Side-chain edits in a nanobody against an ADP ribosyltransferase domain-containing protein

The target is an ADP ribosyltransferase domain-containing protein from an unclassified Methanimicrococcus, possibly just one domain of it: MIDEKELVGFNALNIDNSIRKSRADRDYVVYRGVKDIDWIENPNVGGTFTEDAFGSFSLDFNRALKYSDPEKPILFQLKLRKGMNALYLDKAENEILCPRKSTYIITKIESFKIENINKRVKIYSIEKI

The starting binder is a nanobody (VHH) of 120 residues: QVQLQESGGGLVQPGGSLRLSCTASESIFDFDELGWYRQISGKERELVARIKTSTGATDYSDSVKGRFTITRDNTKNTVYLQMNSLKRGDTAVYYCNAKRFINSNTLSIWGQGTQVTVSS

Co-folded model of the target and the binder:
Amino acid sequence: MIDEKELVGFNALNIDNSIRKSRADRDYVVYRGVKDIDWIENPNVGGTFTEDAFGSFSLDFNRALKYSDPEKPILFQLKLRKGMNALYLDKAENEILCPRKSTYIITKIESFKIENINKRVKIYSIEKI
Amino acid sequence: QVQLQESGGGLVQPGGSLRLSCTASESIFDFDELGWYRQISGKERELVARIKTSTGATDYSDSVKGRFTITRDNTKNTVYLQMNSLKRGDTAVYYCNAKRFINSNTLSIWGQGTQVTVSS
């Protein structure tokens, strides 16, 4: 699972084209694990950030969680609405690529206990703007 | 951060009644299930009652069936536990809980708990 994976051997224009031709066929909730949020200037509700790279998200919560810091897990949760540009890339990772240079807004920040592993996770709900 | 605020605990005689309230700081429909758990001294936390937010379907532990009722008020983001015919064995700290189910994971927010003491 990747949140900043570079697709080795792929031309970025080819990936751009593939995403441009692809649309979400229904609503999805997708997740992305990150090591920290220090790279976001305003990491509060209402804050925005722009991702220059392709956004790598997963339908699988556990896959996304693996890319977070195990001491301090942080996930982005994105509502991917029907018709949005997104490419389903990898069945094994349940990976969805979102267009590069996307801007997101933070709509909610929540901390949960994950019962099955007795750990806490901080989840930033985001939406593409 | 969503917070759960419990109230209504206290001291009551056997056979008496109490009503617990748990208010969420945000919409309860952001969760899949709301519930009440209790921790009897010296024991592990156990389910008392739960309600599915989408259907309103309820489930109760055997020890409280027929005596306790879980309800909700969607306009107040509040879930209630009506406790009737209280017994000394119901003495415990009662916790409000809100769960999201994501894939095979259960994500929870817990209240701080409210003490219920059944004693004469």

The site spans a target strand from K108 to I114, the following loop from E115 to I117, and a neighbouring patch that includes Y31, Q77 and the helical residues F61 and N62. The binder's CDR3 pairs backbone to backbone with target K113 and E115 and lays side chains over target F61, F112 and I114. Its CDR1 and N-terminus lie near target K108 and E110. Residues are numbered sequentially along each chain, with no antibody numbering scheme.

All structures and binding effects here are computed rather than measured. Each design is built on, and compared with, the best one so far, called the parent.

1. Variant L107Y is predicted to lower affinity sharply. In the parent, this CDR3 leucine rests against target F61, F112 and I114, an oily surface well suited to an aliphatic side chain. With tyrosine, no reliable bound arrangement emerges, so there are no new contacts to inspect. The larger ring and its polar tip may fit this surface poorly.

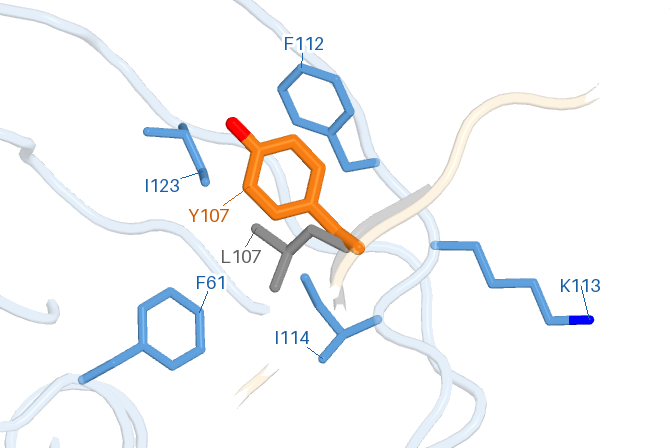
L107Y is shown near target F61, F112 and I114, with the old side chain gray, the new one orange and target residues blue. Dashes in these pictures mark polar contacts in a single prediction; some don't hold up in repeat predictions, and the text doesn't count them.

2. Were the binder to take on R100S/L107K, the expected result would be a large loss of binding. R100, in CDR3, hydrogen bonds to target Q77 and leans on F112, and serine is probably too short to do either. Lysine meanwhile brings a charge to the leucine's hydrophobic site. The variant cannot be placed with confidence, and the two effects cannot be separated.

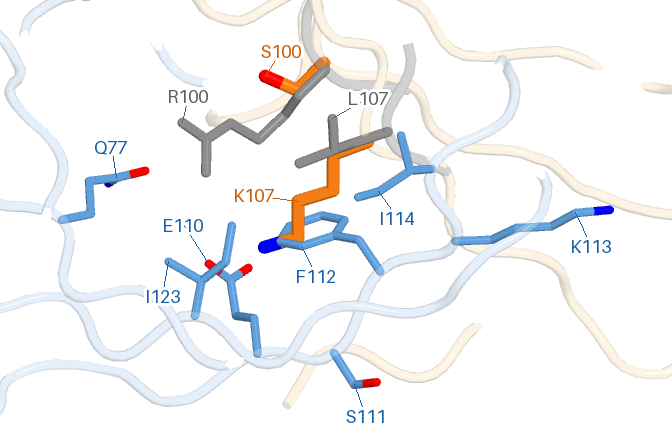
R100S/L107K is laid onto the earlier design's pose, near target Q77, F112 and I114.

3. With I102V/N105Y introduced in CDR3, predicted affinity rises. Valine keeps the isoleucine's contacts with target Y31 and F61. Tyrosine gives up the asparagine's hydrogen bonds to target N62 and N116 but covers more surface, touching both of them and L65 as well as F61 and I114. The backbone of binder S104 also gains a bond to target N116. Broader packing may help, though neither edit is tested alone. Both are carried forward.

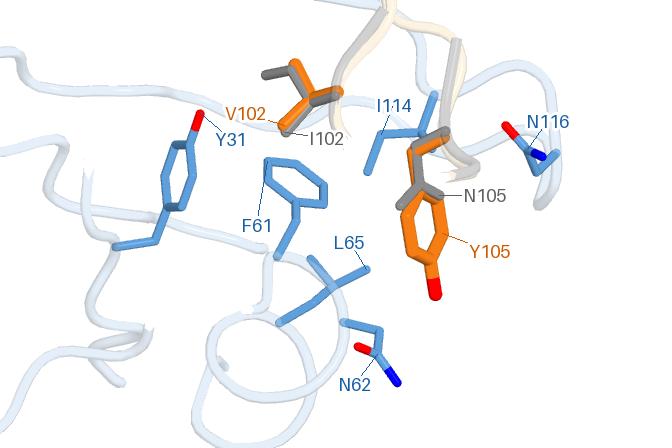
I102V/N105Y is shown with target Y31, F61, N62, L65, I114 and N116.

4. The modelled interface for Y105W/T106V is likely about as good as the parent's. Tryptophan retains the tyrosine's partners and reaches target I117, while binder N103 loses its bond to the backbone of target F61. Position 106 bonds to target E115 and N116 through its main chain, which may be why valine can stand in for threonine. The parent stays.

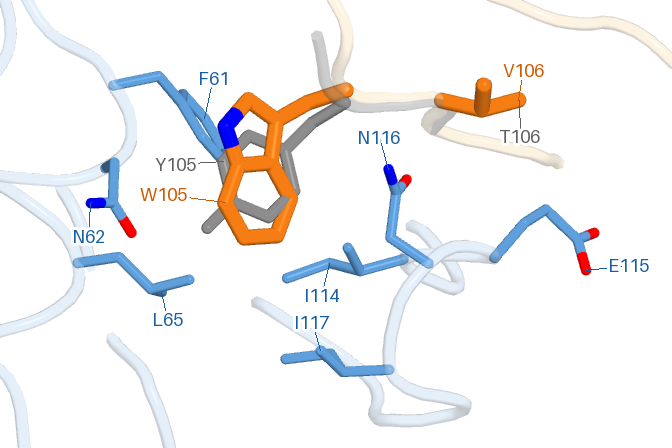
Y105W/T106V is shown with target F61, E115, N116 and I117.

5. Variant F31Y is predicted to enhance affinity. The CDR1 phenylalanine only grazes target F112, whereas tyrosine sits against both F112 and E110 and hydrogen bonds to the latter. The nearby contacts shift too: binder V2 pairs with the backbone of target I109, while binder Q1 leaves target S111 and binder E26 loses its salt bridge to target K108. The gain traces to an added hydroxyl, which plausibly anchors the ring beside the acidic side chain. This design becomes the parent.

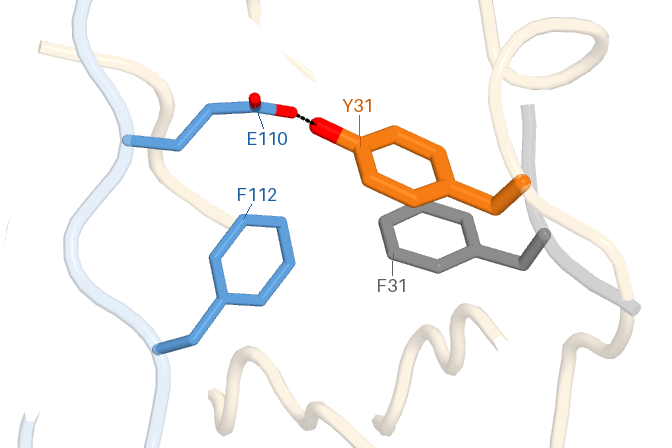
F31Y is shown with target E110 and F112.

6. Were the binder to adopt L107G, modelled binding would drop steeply. Glycine removes the whole side chain that meets target F61, F112 and I114, and no dependable complex is found. Lost hydrophobic packing and a more flexible CDR3 are both reasonable explanations.

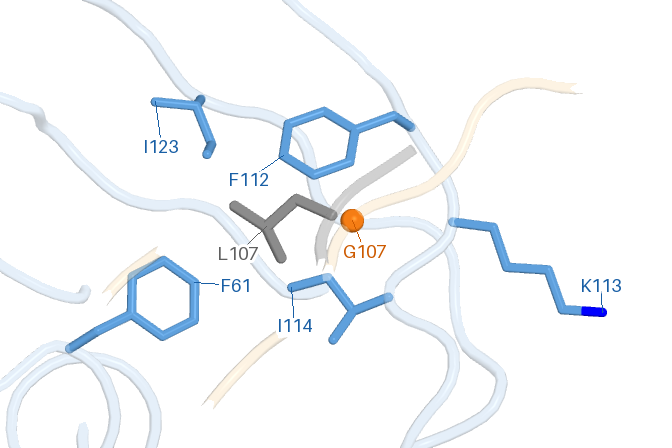
L107G is shown with target F61, F112, I114 and I123.

7. With E26P introduced, computed affinity holds about steady. This CDR1 glutamate has already lost its salt bridge and only brushes target K108, as does the proline. There seems to be little at stake at this position in the current parent, which is kept.

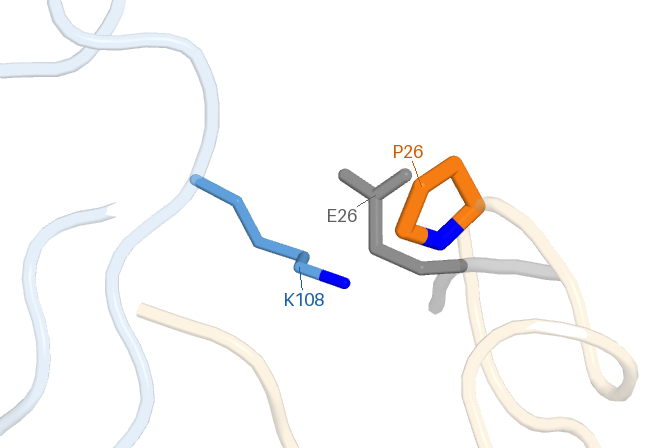
E26P is shown beside target K108.

8. The predicted interface for S104L/Y105D is likely far worse than the parent's. Leucine preserves the main-chain bond from position 104 to target N116. Aspartate bonds to the backbone of target N116 but abandons the tyrosine's contacts with F61, N62 and L65, and binder R100 and V102 both lose contacts with target Y31. A short, charged group probably covers this partly hydrophobic patch badly, although the leucine may share the blame.

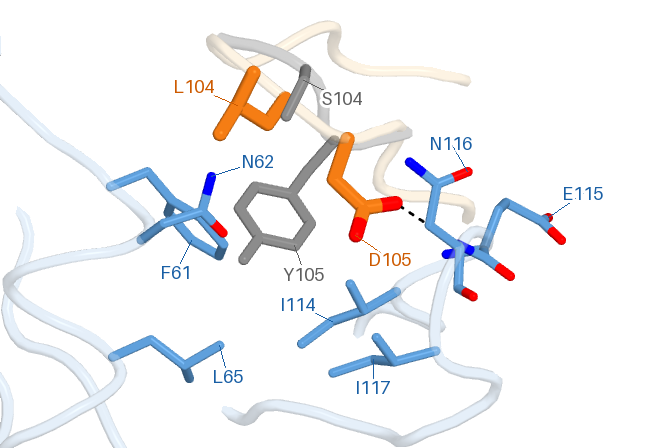
S104L/Y105D is shown with target F61, N62, L65, I114 and N116.

9. Variant V102Y is predicted to be strongly affinity-lowering. Tyrosine touches target Y31 and F61 just as valine does, but its neighbours are disturbed. Binder R100 loses hydrogen bonds to target Y31 and Q77 and ends up near the like charge of target K108, and binder N103 lets go of the target F61 backbone. New links, including a salt bridge from binder K99 to target E115, do not compensate. The ring appears too bulky for this spot.

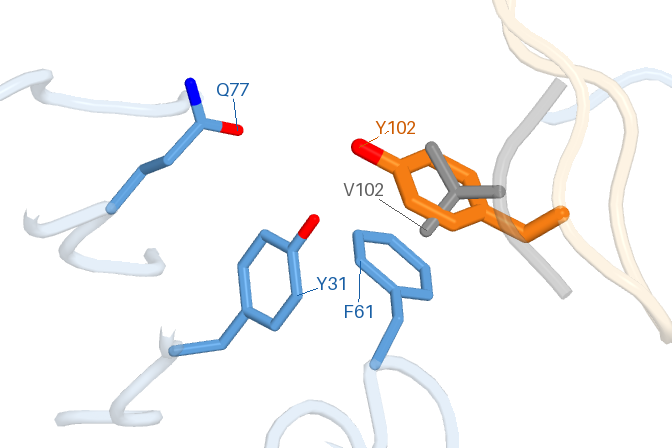
V102Y is shown with target Y31, F61 and Q77.

10. Were the binder to take on D30A/S108G, a large loss of binding would be expected. Alanine removes the CDR1 salt bridge to target K108. Glycine, in CDR3, keeps the backbone pairing with target K113 but loses the serine's hydrogen bond and packing with E115. Binder Y31 also loses its bond to target E110. Polar anchors disappear at both ends of the strand, and either loss could matter.

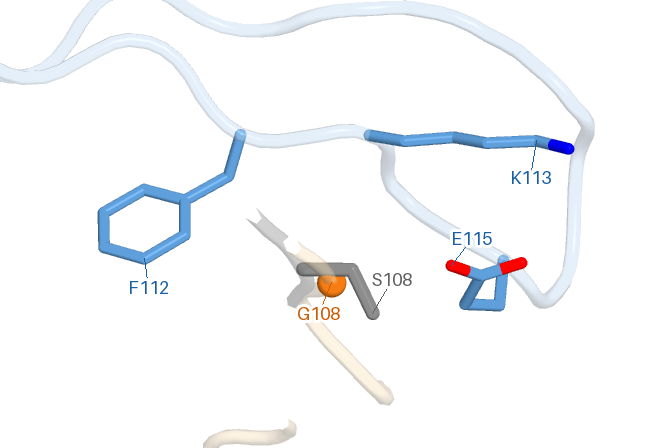
S108G is shown with target F112, K113 and E115.

11. With N103R/S108L introduced, predicted affinity falls sharply. In the parent, binder N103 bonds to the backbone of target F61 and binder S108 to target E115. The variant has no trustworthy placement, so its contacts cannot explain the result. Leucine has no hydroxyl to offer the glutamate, and arginine may be too long to replace the asparagine.

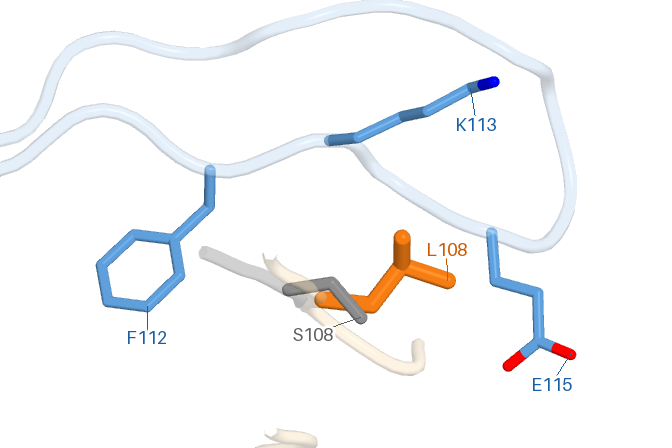
S108L is shown with target F112, K113 and E115.

12. For Y105L/L107Y, the computed interface is likely much poorer than the parent's. Here binder Y107 does find a place, touching target F61, F112, I114 and I123 and bonding to target Y31 and Q77. However, binder L105 no longer reaches target N62 or L65, binder V2 leaves the strand, and binder R100 approaches the positive target K108. Making room for tyrosine may cost more elsewhere than it earns locally.

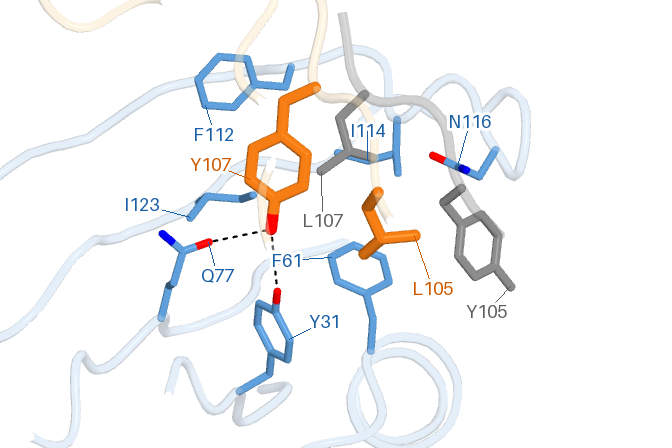
Y105L/L107Y is shown with target Y31, F61, Q77, F112 and I114.

13. Variant N103Q/T106V is modelled as affinity-enhancing. Glutamine, one methylene longer than asparagine, keeps the bond to the target F61 backbone, adds another to that of L59, and settles against D60 and F61. Valine reproduces the threonine's contacts with target E115 and N116. The glutamine's reach is therefore the likelier source of the gain, though this pair does not isolate it. Both edits pass into the new parent.

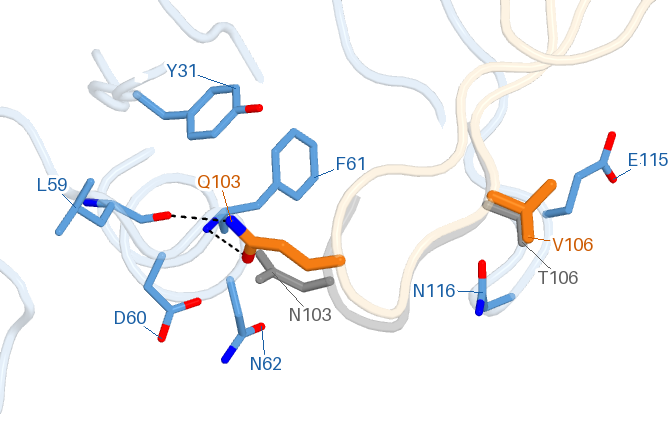
N103Q/T106V is shown with target L59, D60, F61, E115 and N116.

14. Were the binder to acquire V102M/Q103F, predicted binding would weaken greatly. Methionine still meets target Y31 and F61. Phenylalanine lies along target D60, F61 and N62, but its ring cannot supply the glutamine's hydrogen bonds to the backbone, and binder Y105 loses its bond to target N62. The missing polar contacts, extra bulk at position 102, or both may be responsible.

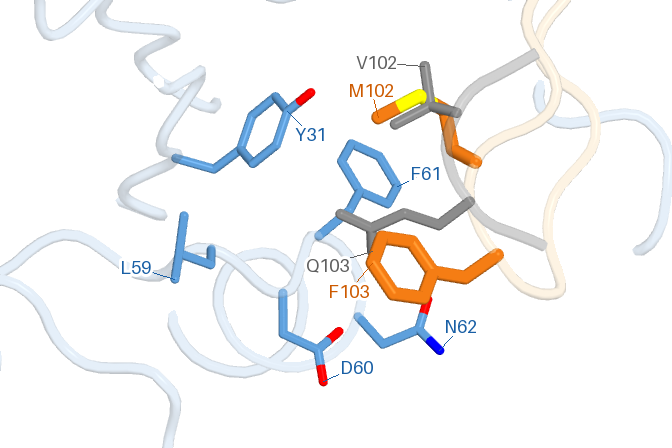
V102M/Q103F is shown with target Y31, L59, D60, F61 and N62.

15. With Y105N/V106T introduced, modelled affinity stays roughly level. Both edits restore starting residues. Asparagine still touches target F61 and I114 and bonds to N62 and N116, while threonine keeps the valine's main-chain bonds. In this background, polar contacts seem able to replace the ring's wider coverage, a reason not to credit tyrosine alone for the gain in design 3. The parent keeps Y105 and V106.

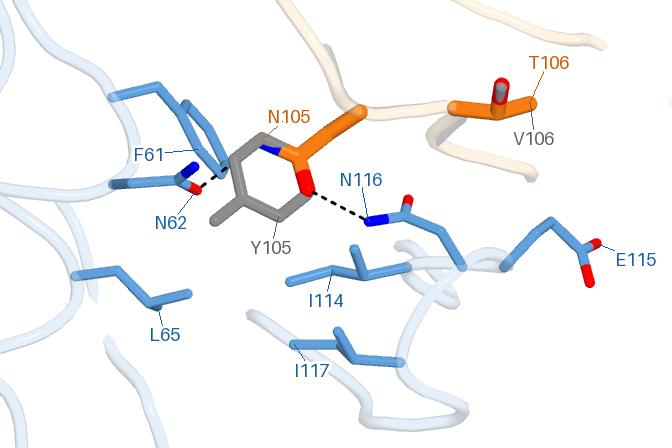
Y105N/V106T is shown with target F61, N62, I114, E115 and N116.

16. The predicted interface for D30N/Y31R is likely worse than the parent's. Neutral asparagine loses the salt bridge to target K108 and finds no lasting partner. Arginine forms a salt bridge with target E110 and still touches F112, but it also sits near the positive K108, and binder V2 comes off the strand. With opposite charges so close on the target, attraction to one may be offset by repulsion from the other.

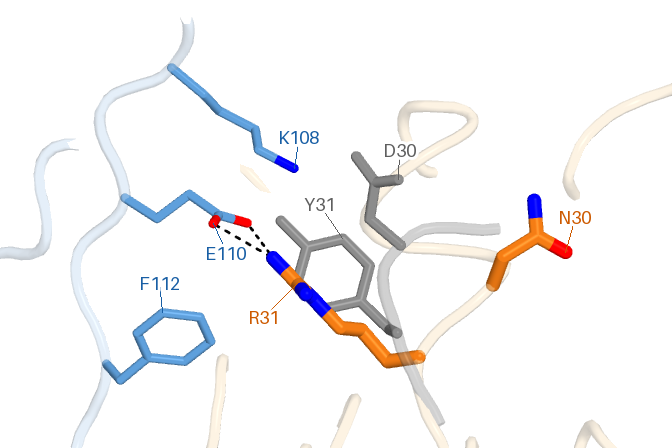
D30N/Y31R is shown with target K108, E110 and F112.

17. Variant L107Y, made on the current parent, is again predicted to reduce affinity severely. The leucine's packing against target F61, F112 and I114 gives way to a complex that cannot be modelled reliably. The edits adopted since design 1 have apparently not made tyrosine a better fit.

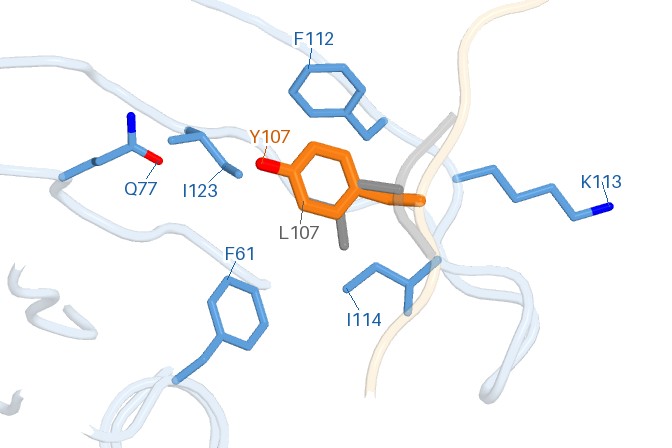
L107Y is shown with target F61, Q77, F112 and I114.

18. Were the binder to take on R100N/Q103Y, the computed result would be a loss of binding. In this parent, binder R100 bonds to target Q77, forms a salt bridge with E110 and rests on F112, whereas asparagine merely skims F112. Tyrosine at 103 retains contact with target D60 but loses the bonds to the L59 and F61 backbone. Each edit removes polar contacts, so both may contribute. The parent stands.

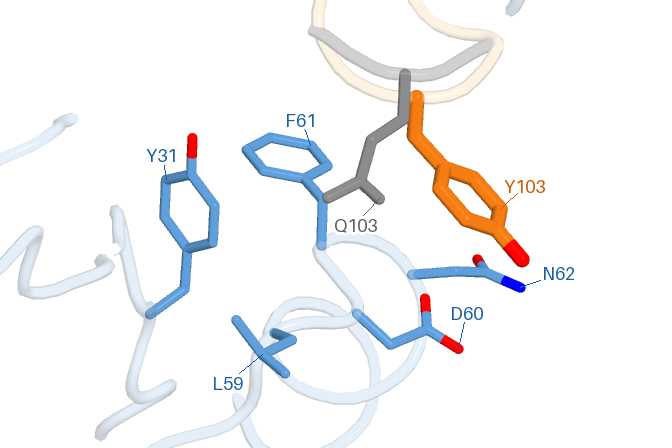
Q103Y is shown with target Y31, L59, D60, F61 and N62.

The best design overall is design 13, which carries F31Y/I102V/N103Q/N105Y/T106V. It is predicted to bind far better than the starting nanobody, and its interface is modelled with confidence.

Its sequence is: QVQLQESGGGLVQPGGSLRLSCTASESIFDYDELGWYRQISGKERELVARIKTSTGATDYSDSVKGRFTITRDNTKNTVYLQMNSLKRGDTAVYYCNAKRFVQSYVLSIWGQGTQVTVSS

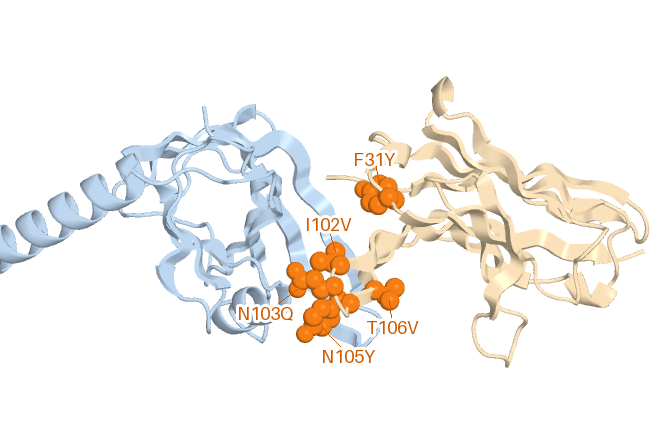
The whole final complex is shown with the target pale blue, the binder pale orange and the side chains that differ from the start as orange spheres.

The predictions favor a binder whose CDR3 pairs with the backbone of target K113 and E115 and sets a leucine at position 107 against target F61, F112 and I114. Beside it, they favor a compact hydrophobic residue such as valine at 102 and a glutamine at 103 that reaches the backbone of target L59 and F61. Position 105 is more permissive: tyrosine, tryptophan and asparagine all serve in the combinations tried, and all keep contact with target F61 and N62. Position 106 accepts threonine or valine.

Around this core, the clearest predicted benefit comes from a tyrosine at binder position 31 that bonds to target E110. The favored designs also keep binder D30 opposite target K108, binder R100 by target Q77 and E110, and binder S108 by target E115, although these were only changed in paired edits. The predictions argue against tyrosine or glycine at 107 and against tyrosine at 102. Less directly, they disfavor lysine at 107, aromatic residues or arginine at 103, and aspartate or leucine at 105.